The target is an Hpt domain protein from Planctomycetaceae.

Target sequence (residues carry no prefix): MAHGVQTDHSFAASQAPVRSAFADDPDFAELVEFFVESMPERQDVMRNSFAAGDYDSLRVTAHQLKGAGGGYGFDSVSERAALLEQLCSEGGPHEIMAAMQDLLNYLDRVRA

Starting antibody Fv (H: heavy, L: light, each numbered sequentially): VH: EVKLVESGGGLVQPGGSRKLSCAASGFTLDENLMAWVRQAPGKGPEWVAFINVDLGLIYYADTVTGRFTISRENAKNTLYLEMSSLRSEDTAMYYCARDDINVYKDEYSDYWGQGTSVTVSS VL: DVVMTQTPLSLPVSLGDQASISCRSSQSLVNSKGNNFVHWYLQKPGQSPKLLIYKASNRQSGVPDRFSGSGSGTDFTLKISRVEAEDLGVYFCSQDLQLPITFGGGTKLEIK

Computed backbone of the complex, before any changes:
């Protein structure tokens, strides 16, 4: 599925990093870092689920991100994940792809 | 302004090969669902391949699987369709297309090139 | 594959007439939430197809309100309340609820 995906392009200058609402709170620093470090694996799970046509697993991952994002100070992750979760039940493949791409691109910007 | 320009079509013998190009401007290919859509004379369109690089996703219609390869060259912002083992049934106008869906606004739009003609004839 | 059948194949009209084009699918295209994954395209002479109506009834930006789409499940209709010269060409319906994405064979709207 991914064999034609080879890219070396960089982010556009307008793609600013996204920091946690808790970025300046030393009590949350380790938790936020752990959450952010888990994003590449979650992104891979979502891509693989979609490629396999497994919209139920994709929905479950989106549900988990919806529930977790706000707790780590990333309300916009929760908002994007909520839409993806909804479309996994209510949308067609094109809409699911669009919502997943928006969420994955946002997650690429997330920093501790 | 979004613009798509196909090239590389022409007359080819059965069993031959062709590589089509789609030069894109006004947007970055990798962030979009990009497709090759063909239309045989007097028929409806057929999606033969699509790619979304950011999602790591490639799709081929059963009619072309194993014979066609979709790819892109990021430095040139150009989409390709490599076609091999061509058959008379592959004769069509080949369009490069981009789907654009804003899921927050529930707004769809599409962009198509002018097409490039491929004729497979002995 | 989902088969999309359009009628009529050719629709002669006078300018100012109403026009009605039918599309029937071999499988239901409505999901459990009532969304219909049927789209309408217009291909003007010598041009590529262009999206006109999405999800059965939503006009794409810039499409005049004389175009309206309706239907649910397996039966869909595109209506033009007053045909203008710029409306002439071939109309296609399509579905994207299931892969592969499939199109109807077309309806040619032409002057009597």
């Amino acid at each position: 599925m991914a064999h034609g995906v080879q890219t070396d392009h960089s982010f556009a200058a307008s793609q600013a990093p996204v920091r946690s609402a808790f970025a300046d709170d030393p009590d949350f620093a380790e938790l936020v870092e752990f959450f952010v470090e888990s994003m590449p694996e979650r992104q891979d799970v979502m891509r693989n689920s979609f490629a396999a046509g497994d919209y139920d697993s994709l929905r479950v991952t989106a549900h988990q991100l919806k529930g977790a994002g706000g707790g780590y100070g990333f309300d916009s992750v929760s908002e994007r994940a909520a839409l993806l979760e909804q479309l996994c039940s209510e949308g067609g493949p094109h809409e699911i792809m669009a919502a997943m791409q928006d969420l994955l691109n946002y997650l690429d910007r997330v920093r501790a | 302004e979004v613009k798509l320009v196909e090239s590389g079509g022409g007359l080819v013998q059965p069993g031959g090969s062709r590589k089509l190009s789609c030069a894109a401007s006004g947007f970055t290919l990798d962030e979009n669902l990009m497709a090759w859509v063909r239309q045989a004379p007097g028929k409806g369109p057929e999606w033969v391949a699509f790619i979304n690089v950011d999602l790591g996703l490639i799709y081929y219609a059963d009619t072309v699987t194993g014979r066609f390869t979709i790819s892109r060259e990021n430095a040139k912002n150009t989409l390709y369709l490599e076609m091999s083992s061509l058959r008379s049934e592959d004769t069509a106008m080949y369009y490069c297309a981009r789907d654009d869906i804003n899921v927050y606004k529930d707004e769809y739009s599409d962009y198509w090139g002018q097409g490039t003609s491929v004729t497979v004839s002995s | 594959d989902v088969v999309m059948t359009q009628t009529p194949l050719s629709l002669p009209v006078s300018l100012g007439d109403q026009a009605s084009i039918s599309c029937r699918s071999s499988q239901s295209l409505v999901n459990s939430k009532g969304n219909n994954f049927v789209h309408w395209y217009l291909q003007k002479p010598g041009q590529s197809p262009k999206l006109l109506i999405y999800k059965a009834s939503n006009r794409q930006s810039g499409v005049p309100d004389r175009f309206s789409g309706s239907g649910s499940g397996t039966d869909f209709t595109l209506k033009i309340s007053r045909v203008e010269a710029e409306d002439l060409g071939v109309y296609f319906c399509s579905q994207d609820l299931q892969l592969p994405i499939t199109f109807g064979g077309g309806t040619k709207l032409e002057i009597k």

Every structure here is computed, and every binding outcome is inferred from those structures rather than measured.

Q: What does H:Val103Tyr, in CDR-H3, do to the starting design?

A: Computed binding goes down sharply, so the start remains the parent. Valine nestles against the target's helical residues Leu83, Leu87, Glu95 and Ala99. Tyrosine reaches Ala98 but loses Leu87 and Ala99, and as the pose shifts, H:Tyr108 lets go of Glu95. The ring is probably too bulky for this nonpolar patch.

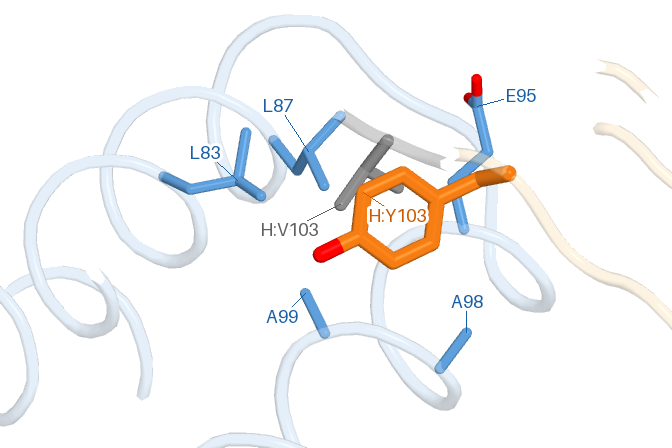
H:Val103Tyr beside target Leu83, Leu87, Glu95, Ala98 and Ala99, with the old side chain gray, the new one orange and the target blue. Here and below, any dashes link polar atoms that lie close in one sampled model; the text follows the consensus of the predictions, so the two can differ.

Q: How does H:Tyr104Arg, next along the loop, compare?

A: The swap is predicted to be harmless but no help, and the parent stays. Tyrosine lies against target Leu83 and hydrogen-bonds to Asp102. Arginine keeps Leu83, loses Asp102 and brings its positive charge near Arg80. These changes look unfavorable, so the contacts leave the tie unexplained.

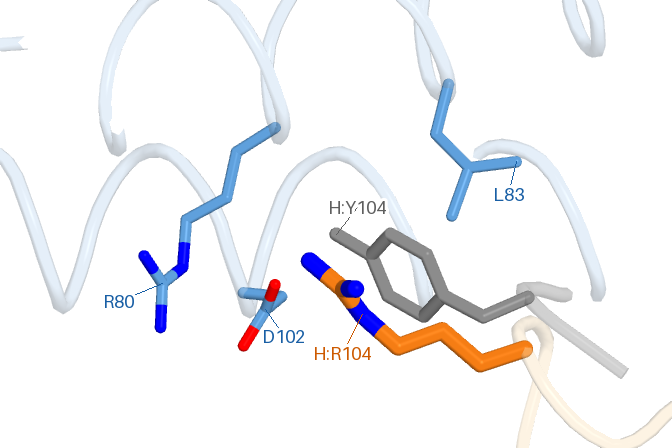
H:Tyr104Arg with target Arg80, Leu83 and Asp102.

Q: What follows from L:Leu99Val in CDR-L3?

A: The predicted effect is positive, and this design becomes the parent. Neither side chain touches the target consistently. The pose shifts and H:Asp54 loses its hydrogen bond to target Gln101, but no new contact accounts for the gain.

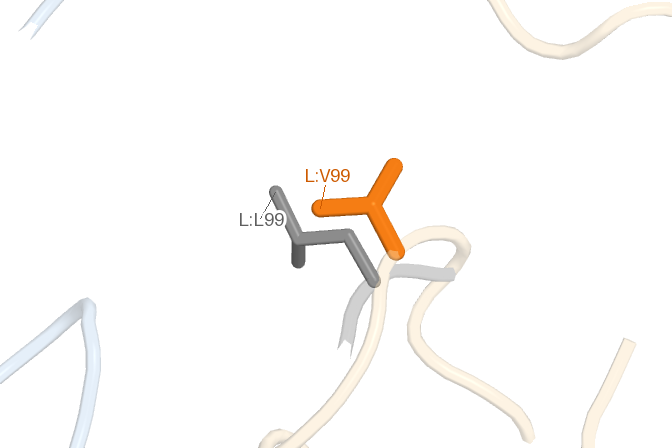
L:Leu99Val, with no target residue near enough to draw.

Q: How does H:Asn52Glu fare in CDR-H2?

A: It scores far below the parent and is dropped. Glutamate keeps asparagine's hydrogen bond to target Gln101 and also touches Met97, but the pose moves and L:Asp96 loses its bond to His94. A longer, charged side chain may fit poorly beside nonpolar Met97.

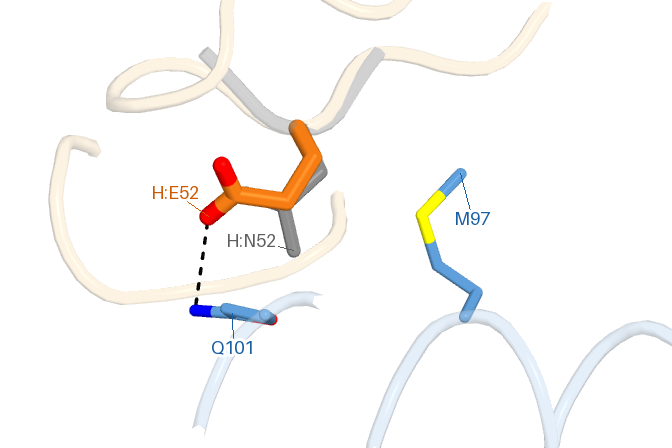
H:Asn52Glu with target Met97 and Gln101, the old binder laid onto the new pose.

Q: What happens with H:Val103Leu/L:Asn31Arg/L:Asp96Tyr?

A: This design is expected to be a weaker binder and is set aside. Leucine keeps valine's contacts and adds target Ala98. In CDR-L1, arginine trades asparagine's hydrogen bond to the Glu90 backbone for bonds to the backbone of Cys88, Ser89 and Gly91. In CDR-L3, tyrosine rests against His94 without aspartate's hydrogen bond. H:Tyr104 and H:Tyr108 also lose their bonds to Asp102 and Glu95. The polar losses may outweigh the new contacts, though no single swap can be blamed.

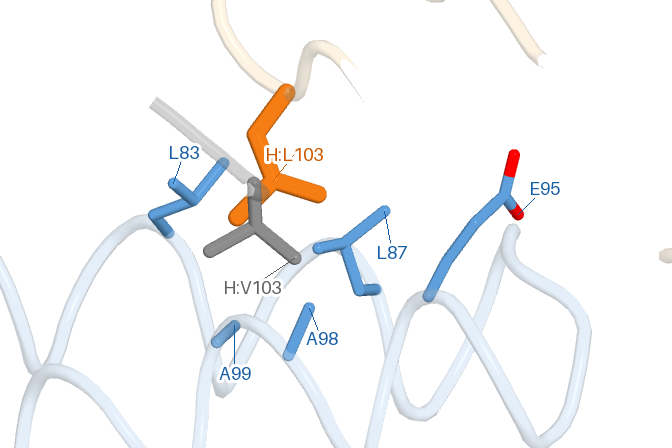
H:Val103Leu among target Leu83, Leu87, Glu95, Ala98 and Ala99.

Q: What is the effect of H:Asn102Asp/L:Phe37Tyr?

A: Computed binding is essentially unchanged, and neither swap is kept. In CDR-H3, asparagine only grazes target Asp8, and aspartate has no stable partner. In CDR-L1, tyrosine covers the Gly91–Gly92 loop as phenylalanine does, while its hydroxyl adds hydrogen bonds to Glu95 and the backbone of Glu90 and Gly92. Either these bonds add little or the extra negative charge offsets them.

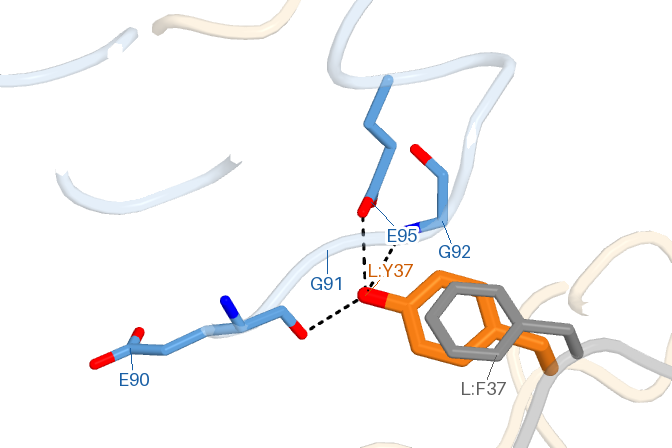
L:Phe37Tyr with target Glu90, Gly91, Gly92 and Glu95.

Q: Where does H:Leu55Phe/H:Tyr108Arg/L:Asn31Ser land?

A: It scores far below the parent, which stays. In the parent, H:Leu55 of CDR-H2 sits against target Met97, Met100 and Gln101, H:Tyr108 of CDR-H3 hydrogen-bonds to Glu95, and L:Asn31 holds the Glu90 backbone. The new design has no reliable pose, so its contacts cannot show which swap is responsible.

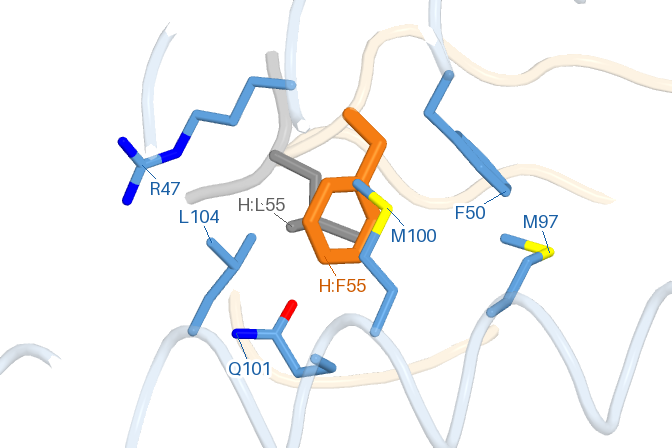
H:Leu55Phe with target Arg47, Phe50, Met97, Met100, Gln101 and Leu104.

Q: What about H:Val103Gly?

A: The predicted effect is strongly negative, and valine is retained. Its packing against target Leu83, Leu87, Glu95 and Ala99 disappears, and the antibody adopts a different pose, with glycine bonded backbone to backbone with Gly91. Taken with the tyrosine result, this suggests the patch needs filling by a side chain of modest size.

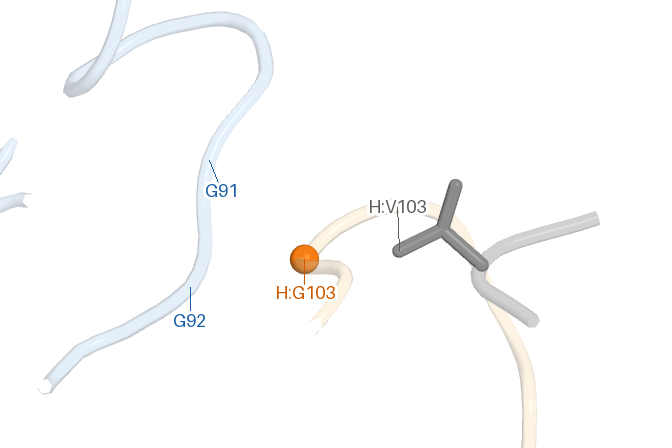
H:Val103Gly with target Gly91 and Gly92, the old binder laid onto the new pose.

Q: How does CDR-H3 respond to H:Ile101Tyr/H:Val103Asp?

A: The pair is predicted to be very harmful and is discarded. In the parent, isoleucine leans on target His94, Glu95 and Ala98, beside valine's patch. No trustworthy pose emerges after the swaps. Aspartate would put negative charge among leucines and near Glu95, and tyrosine might crowd the helix, but both explanations are conjecture.

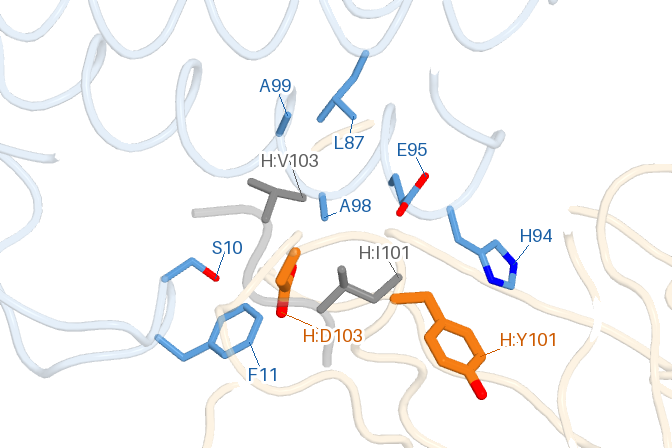
H:Ile101Tyr/H:Val103Asp laid onto the parent's pose, with target Ser10, Phe11, Leu87, His94, Glu95, Ala98 and Ala99.

Q: What comes of H:Asp54Ile/H:Asp99Phe/L:Phe37Tyr?

A: Computed binding goes up, and all three swaps pass into the new parent. In CDR-H2, isoleucine keeps the backbone hydrogen bond to target Arg47 and adds packing against Gln101, Leu104 and Asn105. In CDR-H3, phenylalanine gives up aspartate's bond to His94 and finds no lasting contact. The light-chain tyrosine again bonds to Glu95 and the Gly92 backbone. Since it brought no net gain in its earlier pairing, isoleucine's nonpolar coverage is a plausible contributor, though it is not tested alone.

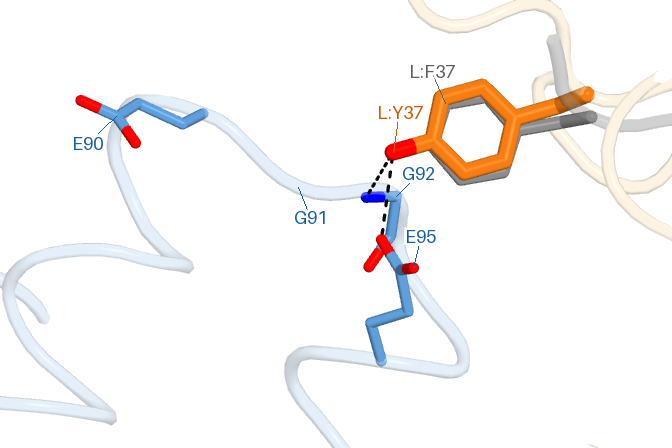
L:Phe37Tyr beside target Glu90, Gly91, Gly92 and Glu95.

Q: Does L:Ile101Val in CDR-L3 change the prediction?

A: The design scores about level with the parent, which is retained. Isoleucine presses against target His94, whereas the shorter valine just brushes it. Close packing from this position seems dispensable.

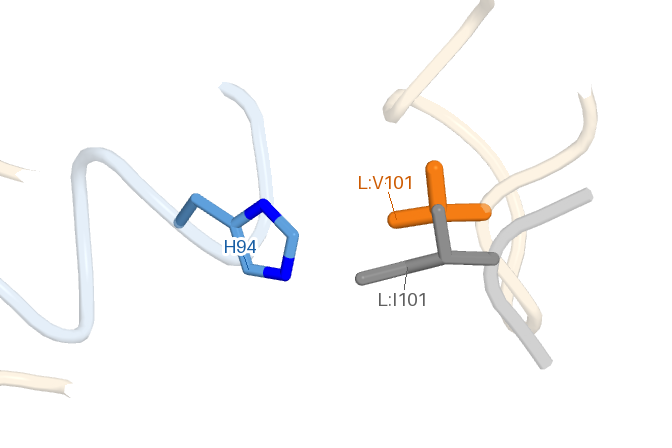
L:Ile101Val next to target His94.

Q: How does CDR-H2 take H:Ile54Phe/H:Ile58Thr/H:Tyr59Lys?

A: The predicted effect is neutral, and the parent stands. Phenylalanine covers target Gln101, Leu104 and Asn105 as isoleucine does, although the backbone bond to Arg47 is lost. H:58 has no regular contact before or after, and lysine only skims Ala51, where tyrosine had no firm partner. The surface under H:54 appears to accept either nonpolar shape.

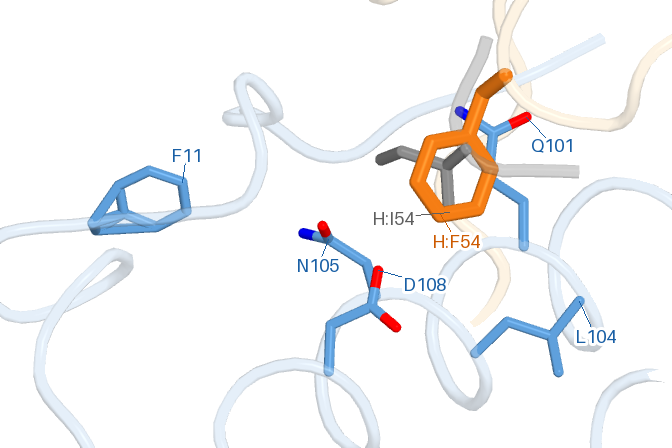
H:Ile54Phe with target Phe11, Gln101, Leu104, Asn105 and Asp108.

Q: What does H:Leu33Phe/L:Ile101Leu do?

A: Computed binding goes down, so both swaps are left behind. In CDR-H1, phenylalanine meets target Met97 just as leucine does, while the new light-chain leucine hardly reaches His94. Valine loosened that same contact at no predicted cost, which casts suspicion on the larger ring at H:33 without isolating it.

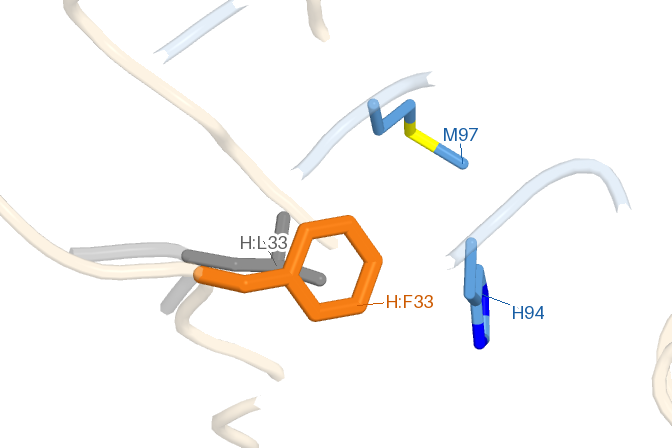
H:Leu33Phe with target His94 and Met97.

Q: What is the result of H:Glu31Gln/H:Tyr104Trp?

A: This design is expected to be a stronger binder and replaces the parent. In CDR-H1, glutamine removes a charge and keeps the backbone hydrogen bond to target Gln101. Tryptophan retains tyrosine's contact with Leu83 and its bond to Asp102, and extends over Glu79 and Arg80. Its broader ring may cover this helix better, though the credit cannot be divided between the swaps.

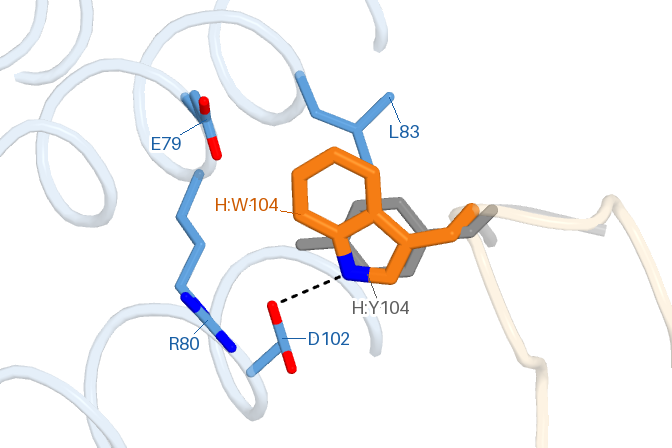
H:Tyr104Trp with target Glu79, Arg80, Leu83 and Asp102.

That last design is the best overall and is predicted to bind far better than the start, with a confidently modelled interface. It carries H:Glu31Gln/H:Asp54Ile/H:Asp99Phe/H:Tyr104Trp/L:Phe37Tyr/L:Leu99Val.

Final sequence: VH: EVKLVESGGGLVQPGGSRKLSCAASGFTLDQNLMAWVRQAPGKGPEWVAFINVILGLIYYADTVTGRFTISRENAKNTLYLEMSSLRSEDTAMYYCARFDINVWKDEYSDYWGQGTSVTVSS VL: DVVMTQTPLSLPVSLGDQASISCRSSQSLVNSKGNNYVHWYLQKPGQSPKLLIYKASNRQSGVPDRFSGSGSGTDFTLKISRVEAEDLGVYFCSQDLQVPITFGGGTKLEIK

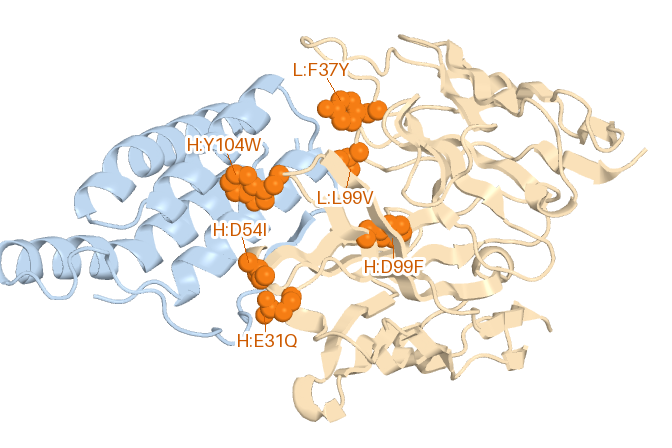
The final complex, with the target pale blue, the binder pale orange and side chains that differ from the start as orange spheres.

For this target, the predictions favor nonpolar coverage of its helices, bordered by hydrogen bonds. The clearest preference is a compact hydrophobic side chain at H:103, where valine fits against target Leu83, Leu87, Ala98 and Ala99. Beside it, the best design uses isoleucine at H:101 against His94 and Ala98, and a broad aromatic at H:104 that can bond to Asp102. Leucines at H:33 and H:55 meet Met97, while isoleucine or phenylalanine at H:54 covers Leu104 and its neighbors.

The polar partners are neutral H:Asn52 for target Gln101, L:Asp96 for His94, L:Asn31 for the Glu90 backbone, and L:Tyr37 and L:Lys55 for Glu95. Valine is favored over leucine at L:99, for reasons the contacts do not reveal.

The predictions argue against glycine or tyrosine at H:103 and glutamate at H:52. More tentatively, because these swaps come only in combinations, they discourage aspartate at H:103 and aromatic rings at H:33, H:55, H:101 and L:96.